# Mutating a minibinder against a DinB-like protein

The surface this binder covers is a mix of helices and loops, with tyrosines, histidines and a tryptophan among charged side chains. It belongs to a DinB-like domain-containing protein from the Bacteroidota/Chlorobiota group. All structures and outcomes here are computed predictions, with nothing measured at the bench.

Target sequence: MLKKPETNQYPEYYQKYVNLVPDGDIIEILKSNKEEITKLLSGLTDKQAEYRYAEGKWCIKEVLGHIIDLERIFTDRSLRIARNQKTNIPQYDHDAFVKEANFDRQKIGDLIEQYVAARNSALAMFKSFDDEAWERIGISGEKNFIAKCFPFIIAGHELHHLGIIKERYLPGV

Starting binder, 69 residues: MTLIEQVRKAMDELKAEGADVGHGDSDKLFELFQREAEGASDEEILALVEKHFDETVAERLRALRAQQQ

The two are predicted to dock like this:
């Protein structure tokens, strides 16, 4: 069972996400999160999923798209670091990605399909890493990351947004 | 640097670190904030930061202000 990274093994900003992850097997937590998020969002019509609780805020479709984008990017970072890439891995501008993706024009069912596909691909890859690969350290945005931090950040980040969806969005749909 | 300019700096730094600054279009959110902040006191501007942005922006702003004192 993979242990949470030490706080000095990844950038401080991500500690708030890692701290949201409950104790347990991170692989099973990622599976459980997938089922919870899919169940919750499958109950929404497209119109409900396009709800914004204030001007300038993302709609639910854009929040989900942002979750998917982060998972795809951080799975790629996990791959590269586990494969012992030592060169700097570029950052991405998540705000710009959401702006260009037009997630609000996609169907919620298609976005859920993308979410499930990205999760299943990440899970299959994570199961393939041995202990040595998980302990490798690489560089992204000139900051050090241990390979094992990425499944915890992915899980915590979506838990963060799931909380916001429940608290800020669902009351108004 | 004005308080409003410090807010923009805090947002830009957080975005460069991969942080979510407001769960939305950050340029639009800043525009809405800036419009409401026109003529506001510093106390009122700080309250508007909490209204429009993720709390990490307020935390970064406090850190930036502490460094300049």
């Amino acid at each position: 069972m993979l242990k949470k990274p030490e706080t000095n093994q990844y950038p401080e900003y991500y500690q708030k996400y890692v701290n949201l992850v409950p104790d347990g097997d991170i692989i099973e937590i990622l599976k459980s999160n997938k089922e919870e998020i899919t169940k919750l969002l499958s109950g929404l019509t497209d119109k409900q999923a396009e709800y914004r609780y204030a001007e300038g805020k993302w709609c639910i479709k854009e929040v989900l798209g942002h979750i998917i984008d982060l998972e795809r990017i951080f799975t790629d970072r996990s791959l590269r670091i586990a494969r012992n890439q030592k060169t700097n891995i570029p950052q991405y501008d998540h705000d710009a990605f959401v702006k260009e993706a037009n997630f609000d024009r996609q169907k919620i069912g298609d976005l859920i399909e993308q979410y499930v596909a990205a999760r299943n691909s990440a899970l299959a890859m994570f199961k393939s890493f041995d202990d040595e690969a998980w302990e490798r350290i690489g560089i992204s945005g000139e900051k050090n990351f241990i390979a094992k931090c990425f499944p915890f950040i992915i899980a915590g980040h979506e838990l963060h947004h799931l909380g916001i969806i429940k608290e800020r969005y669902l009351p108004g749909v | 640097m004005t308080l409003i300019e410090q807010v923009r700096k805090a947002m830009d730094e957080l975005k460069a670190e991969g942080a979510d600054v407001g769960h939305g279009d950050s340029d639009k959110l800043f525009e809405l904030f800036q419009r409401e902040a026109e003529g506001a006191s510093d106390e009122e501007i700080l309250a508007l930061v909490e209204k429009h942005f993720d709390e990490t922006v307020a935390e970064r702003l406090r850190a930036l202000r502490a460094q300049q004192q």

Mutations always refer to the binder, and each round is made from, and compared with, the best design so far.

## Round 1: H23->D + G24->F

Predicted affinity is lower with H23->D + G24->F. In the loop after helix 1, binder H23 pairs its backbone with target W58, rests against target W58, H161 and I164, and hydrogen-bonds to target H160. The variant cannot be placed reliably, so either the lost ring or the added bulk could be responsible. The starting design stays.

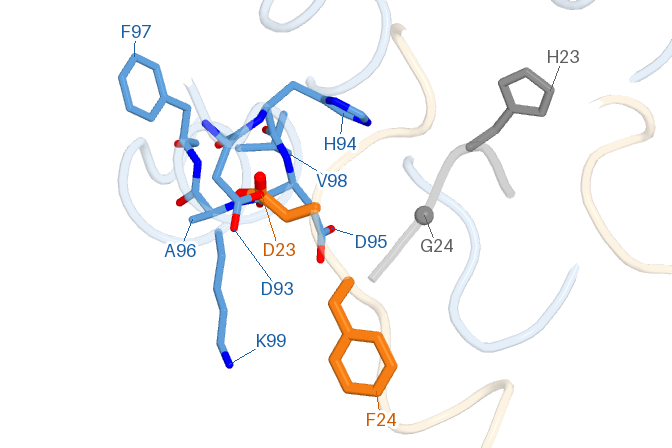
H23->D + G24->F laid onto the earlier design's pose, with old side chains gray, new ones orange and target D93 through K99 blue. Throughout, dashed lines are the polar contacts of just the one model drawn; some don't hold up in repeat predictions, and the text doesn't count them.

## Round 2: G24->V + K28->H

G24->V + K28->H scores far below the starting design. Binder G24 originally grazes target G56, K57, W58 and D95, while K28 on binder helix 2 forms a salt bridge with target E55. Valine may crowd the loop, and a mostly neutral histidine is a poor substitute for lysine, but there is no trustworthy pose to check either idea.

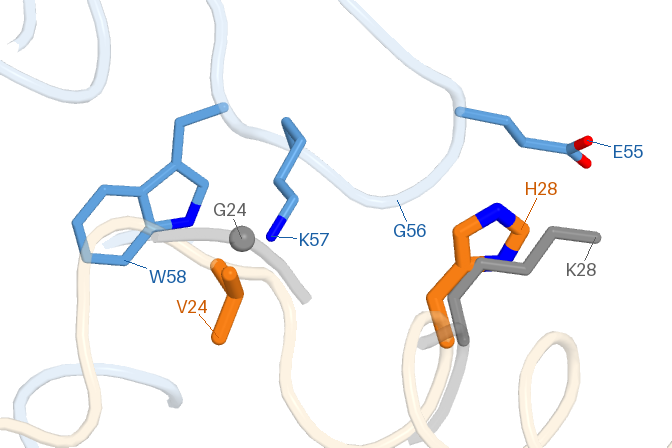
G24->V + K28->H beside target E55, G56, K57 and W58.

## Round 3: D20->M + D27->K + L29->D

The calculation disfavors D20->M + D27->K + L29->D. Binder M20 keeps a backbone hydrogen bond to target Y13 and adds packing against target W58, H66, H94 and H161. On binder helix 2, D29 trades packing for a salt bridge with target K57, and K27 finds no lasting partner. Backbone hydrogen bonds to target Q91 and K57 disappear, as does binder H23's packing against target W58, which may outweigh the gains.

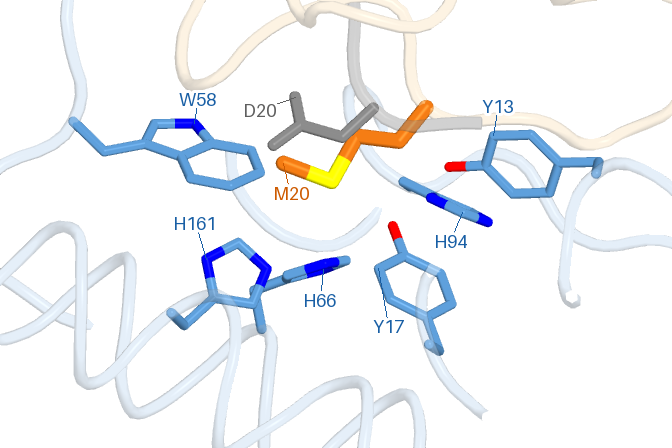
D20->M among target Y13, W58, H66, H94 and H161.

## Round 4: A16->I + D20->A + F53->H

With A16->I + D20->A + F53->H, the modelled interaction gets weaker. On binder helix 1, I16 leans on target Q91 instead of hydrogen-bonding to it. In the binder's loops, A20 lets go of target Y13, and position 53 still only skims target K57. Salt bridges to target D95 and K16 also break, and a new hydrogen bond from binder T56 to target K16 apparently does not compensate.

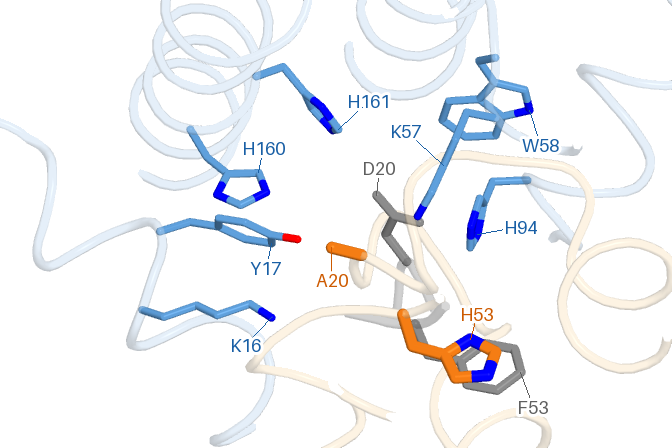
D20->A and F53->H with target K16, K57, W58 and H94.

## Round 5: A16->D + D25->N + L32->M

A16->D + D25->N + L32->M underperforms in silico. Binder positions 16 and 32 keep their contacts with target Q91 and E55, respectively. Asparagine at loop position 25 removes a like charge near target D95, but the backbone pairing with target G56 goes too. Binder K28 also releases target E55, and binder H23 stops packing against target W58. These losses may cost more than the repulsion did.

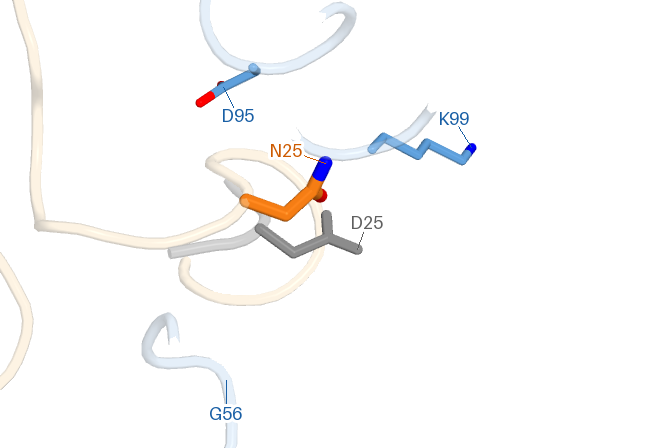
D25->N near target G56, D95 and K99.

## Round 6: G22->H

G22->H alone lowers predicted affinity. This loop position keeps its backbone hydrogen bond to target K57, while binder K15 gains a salt bridge with target D93 and binder D20 engages target H66. The contacts do not explain the result, though the loop may need glycine's flexibility.

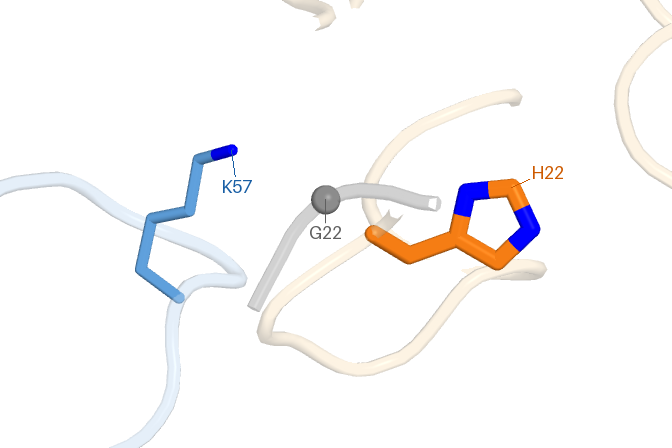
G22->H next to target K57.

## Round 7: E17->Q + D54->G

E17->Q + D54->G scores about level with the starting design, which remains the best design so far. Q17 on binder helix 1 gains a backbone hydrogen bond to target Q91, as does binder G18 to target H94. Glycine at loop position 54 gives up the salt bridge with target K16, so gains and loss may cancel.

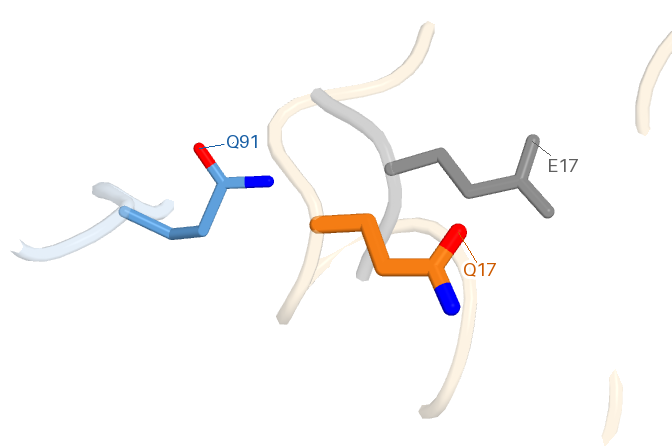
E17->Q next to target Q91.

## Round 8: A19->V + L32->I

Predicted affinity is higher with A19->V + L32->I, and both are carried forward. Binder loop residue 19 still sits against target Y13, and residue 32 on helix 2 against target E55, while binder D20 loses its backbone hydrogen bond to target Y13. The beta-branched side chains may fit more snugly, but the contacts show no clear cause, and neither mutation can be credited alone.

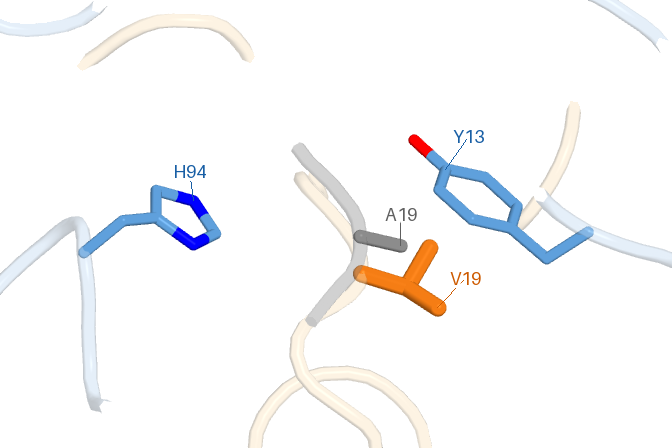
A19->V with target Y13 and H94.

## Round 9: K15->I + V19->E

K15->I + V19->E scores below the best design so far. On binder helix 1, isoleucine forfeits the salt bridge with target D95 and merely brushes target D93. Binder E19 still lies against target Y13, but brings a charge to an aromatic contact. Binder D20 regains its bond to target Y13, while binder H23 loses its bond to target H160. Either mutation could explain the drop.

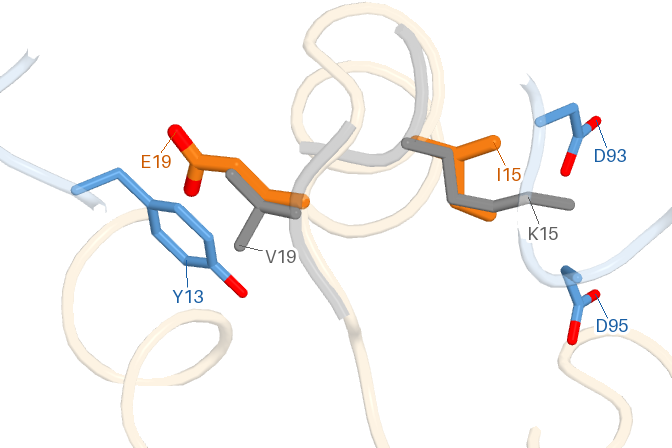
K15->I + V19->E with target Y13, D93 and D95.

## Round 10: D27->E

D27->E leaves the modelled interaction essentially unchanged and is not kept. The aspartate on binder helix 2 hardly reaches target K99, and the glutamate has no persistent partner, suggesting a peripheral position. New packing of binder D20 against target H94 makes no evident difference.

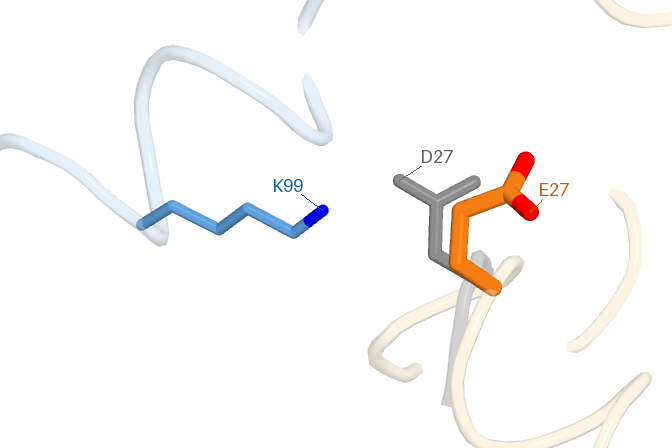
D27->E with target K99.

## Round 11: G24->V

G24->V is strongly disfavored by the calculation. The glycine's light contacts with target G56, K57, W58 and D95 give way to a complex with no reliable pose, as in rounds 1 and 2. Here the mutation is isolated, so binder position 24 probably lacks room for a large side chain or needs backbone angles that suit glycine.

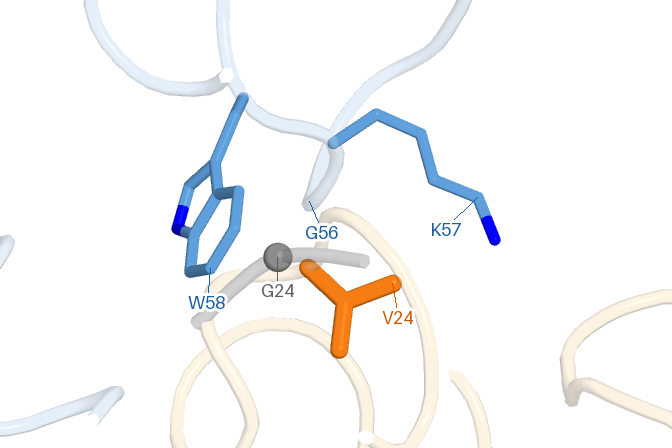
G24->V beside target G56, K57 and W58.

## Round 12: H23->D + S26->D + I32->S

The modelled interaction gets much weaker with H23->D + S26->D + I32->S. Binder D23 keeps the backbone pairing with target W58 and hydrogen-bonds to target Y53, but no longer packs against target W58 or H161. On binder helix 2, D26 replaces serine's side-chain hydrogen bond to target D95 with a like charge, and S32 scarcely reaches target E55. Repulsion and lost packing plausibly add up.

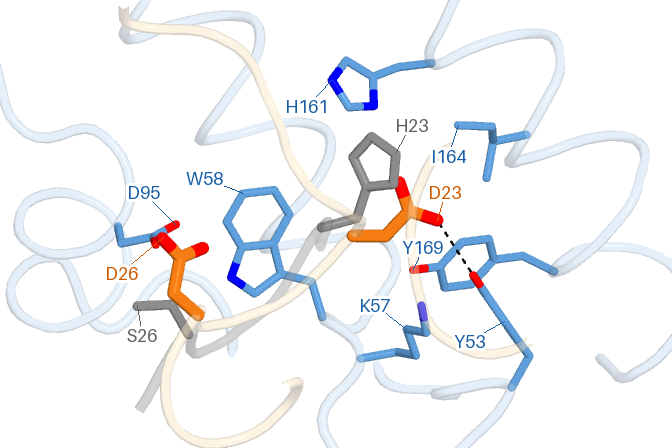
H23->D and S26->D among target Y53, W58, D95, H161 and I164.

## Round 13: D20->E

D20->E outperforms the best design so far in silico and is kept. The binder's aspartate only grazes target Y13, W58 and H94. Glutamate hydrogen-bonds to target H66, H157 and H161 and nestles against target H66 and H94. The charge is unchanged, so the likely gain is reach: an extra methylene brings the carboxylate into the histidine cluster.

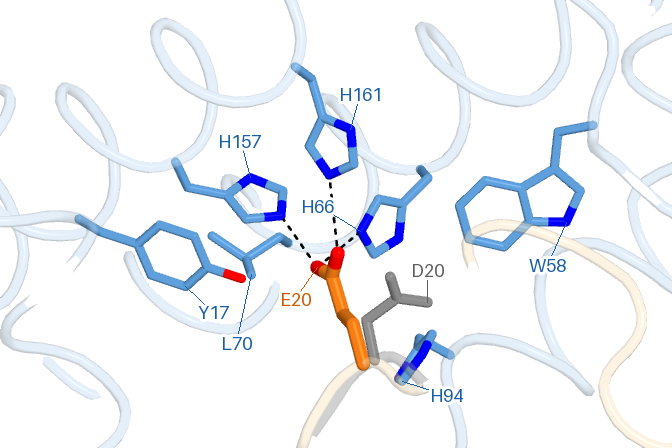
D20->E among target W58, H66, H94, H157 and H161.

## Round 14: L14->K + A16->K + I32->Y

Predicted affinity falls with L14->K + A16->K + I32->Y. Neither new lysine on binder helix 1 finds a firm partner, and binder Y32 rests against target E55 as isoleucine did. Despite new contacts with target D93 and H94, binder H23 and S26 lose hydrogen bonds to target H160 and D95, and binder D25 loses a salt bridge with target K99. The cost may therefore be indirect.

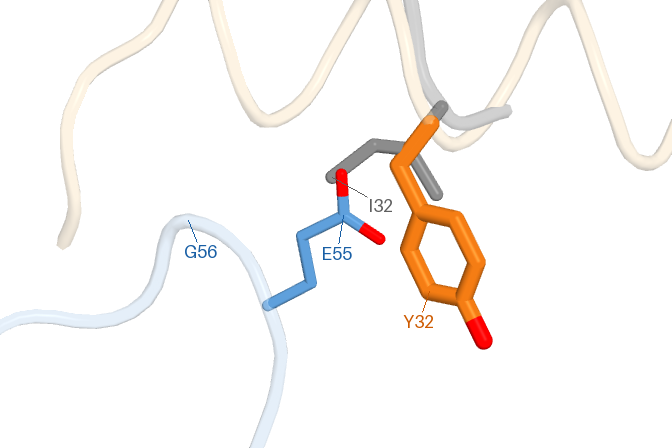
I32->Y beside target E55 and G56.

## Round 15: K15->Y + V19->A + A58->L

The calculation favors K15->Y + V19->A + A58->L, and all three are kept. In place of the salt bridge with target D95, binder Y15 lies along target D93, H94 and D95, hydrogen-bonding to the first and to the backbone of the others. Binder A19 still meets target Y13, and L58 on binder helix 4 makes no lasting target contact.

Binder G22 loses its bond to target K57, and binder H23 its packing against target W58 and H161. Tyrosine's ring and hydroxyl could more than repay this, although its effect is not isolated.

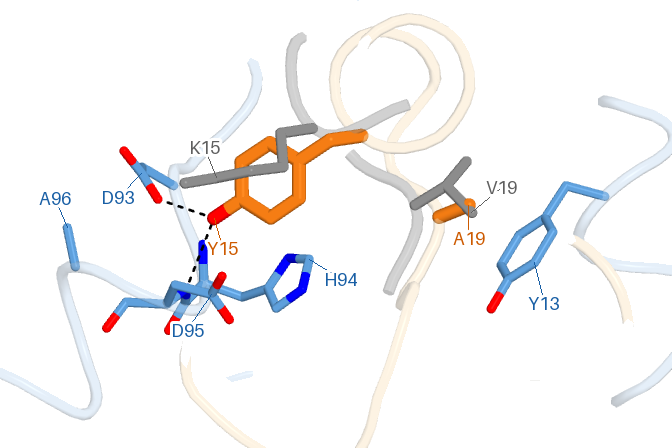
K15->Y and V19->A with target Y13, D93, H94 and D95.

## The resulting design

The best design overall carries K15->Y + D20->E + L32->I + A58->L. It scores far above the start, with a confidently predicted interface.

Final sequence: MTLIEQVRKAMDELYAEGAEVGHGDSDKLFEIFQREAEGASDEEILALVEKHFDETVLERLRALRAQQQ

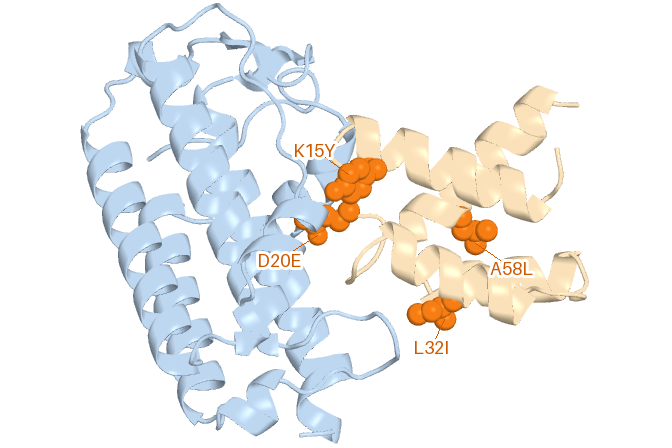
The final complex, with the target pale blue, the binder pale orange and side chains that differ from the start as orange spheres.

## What this target wants from a binder

The clearest predicted preference is for glutamate at binder position 20, long enough to reach target H66, H157 and H161. The predictions also favor binder Y15 along target D93 to D95 and binder I32 against target E55, though each arrives with other mutations.

Around these, the favored designs keep binder H23 paired with target W58, glycines at binder positions 22 and 24, a small nonpolar residue at 19 against target Y13, and serine at 26 facing target D95.

Above all, the predictions argue against bulk at binder position 24, even though its glycine hardly touches the target. Combinations that put an acid at binder position 19, 23, 26 or 29 are also disfavored.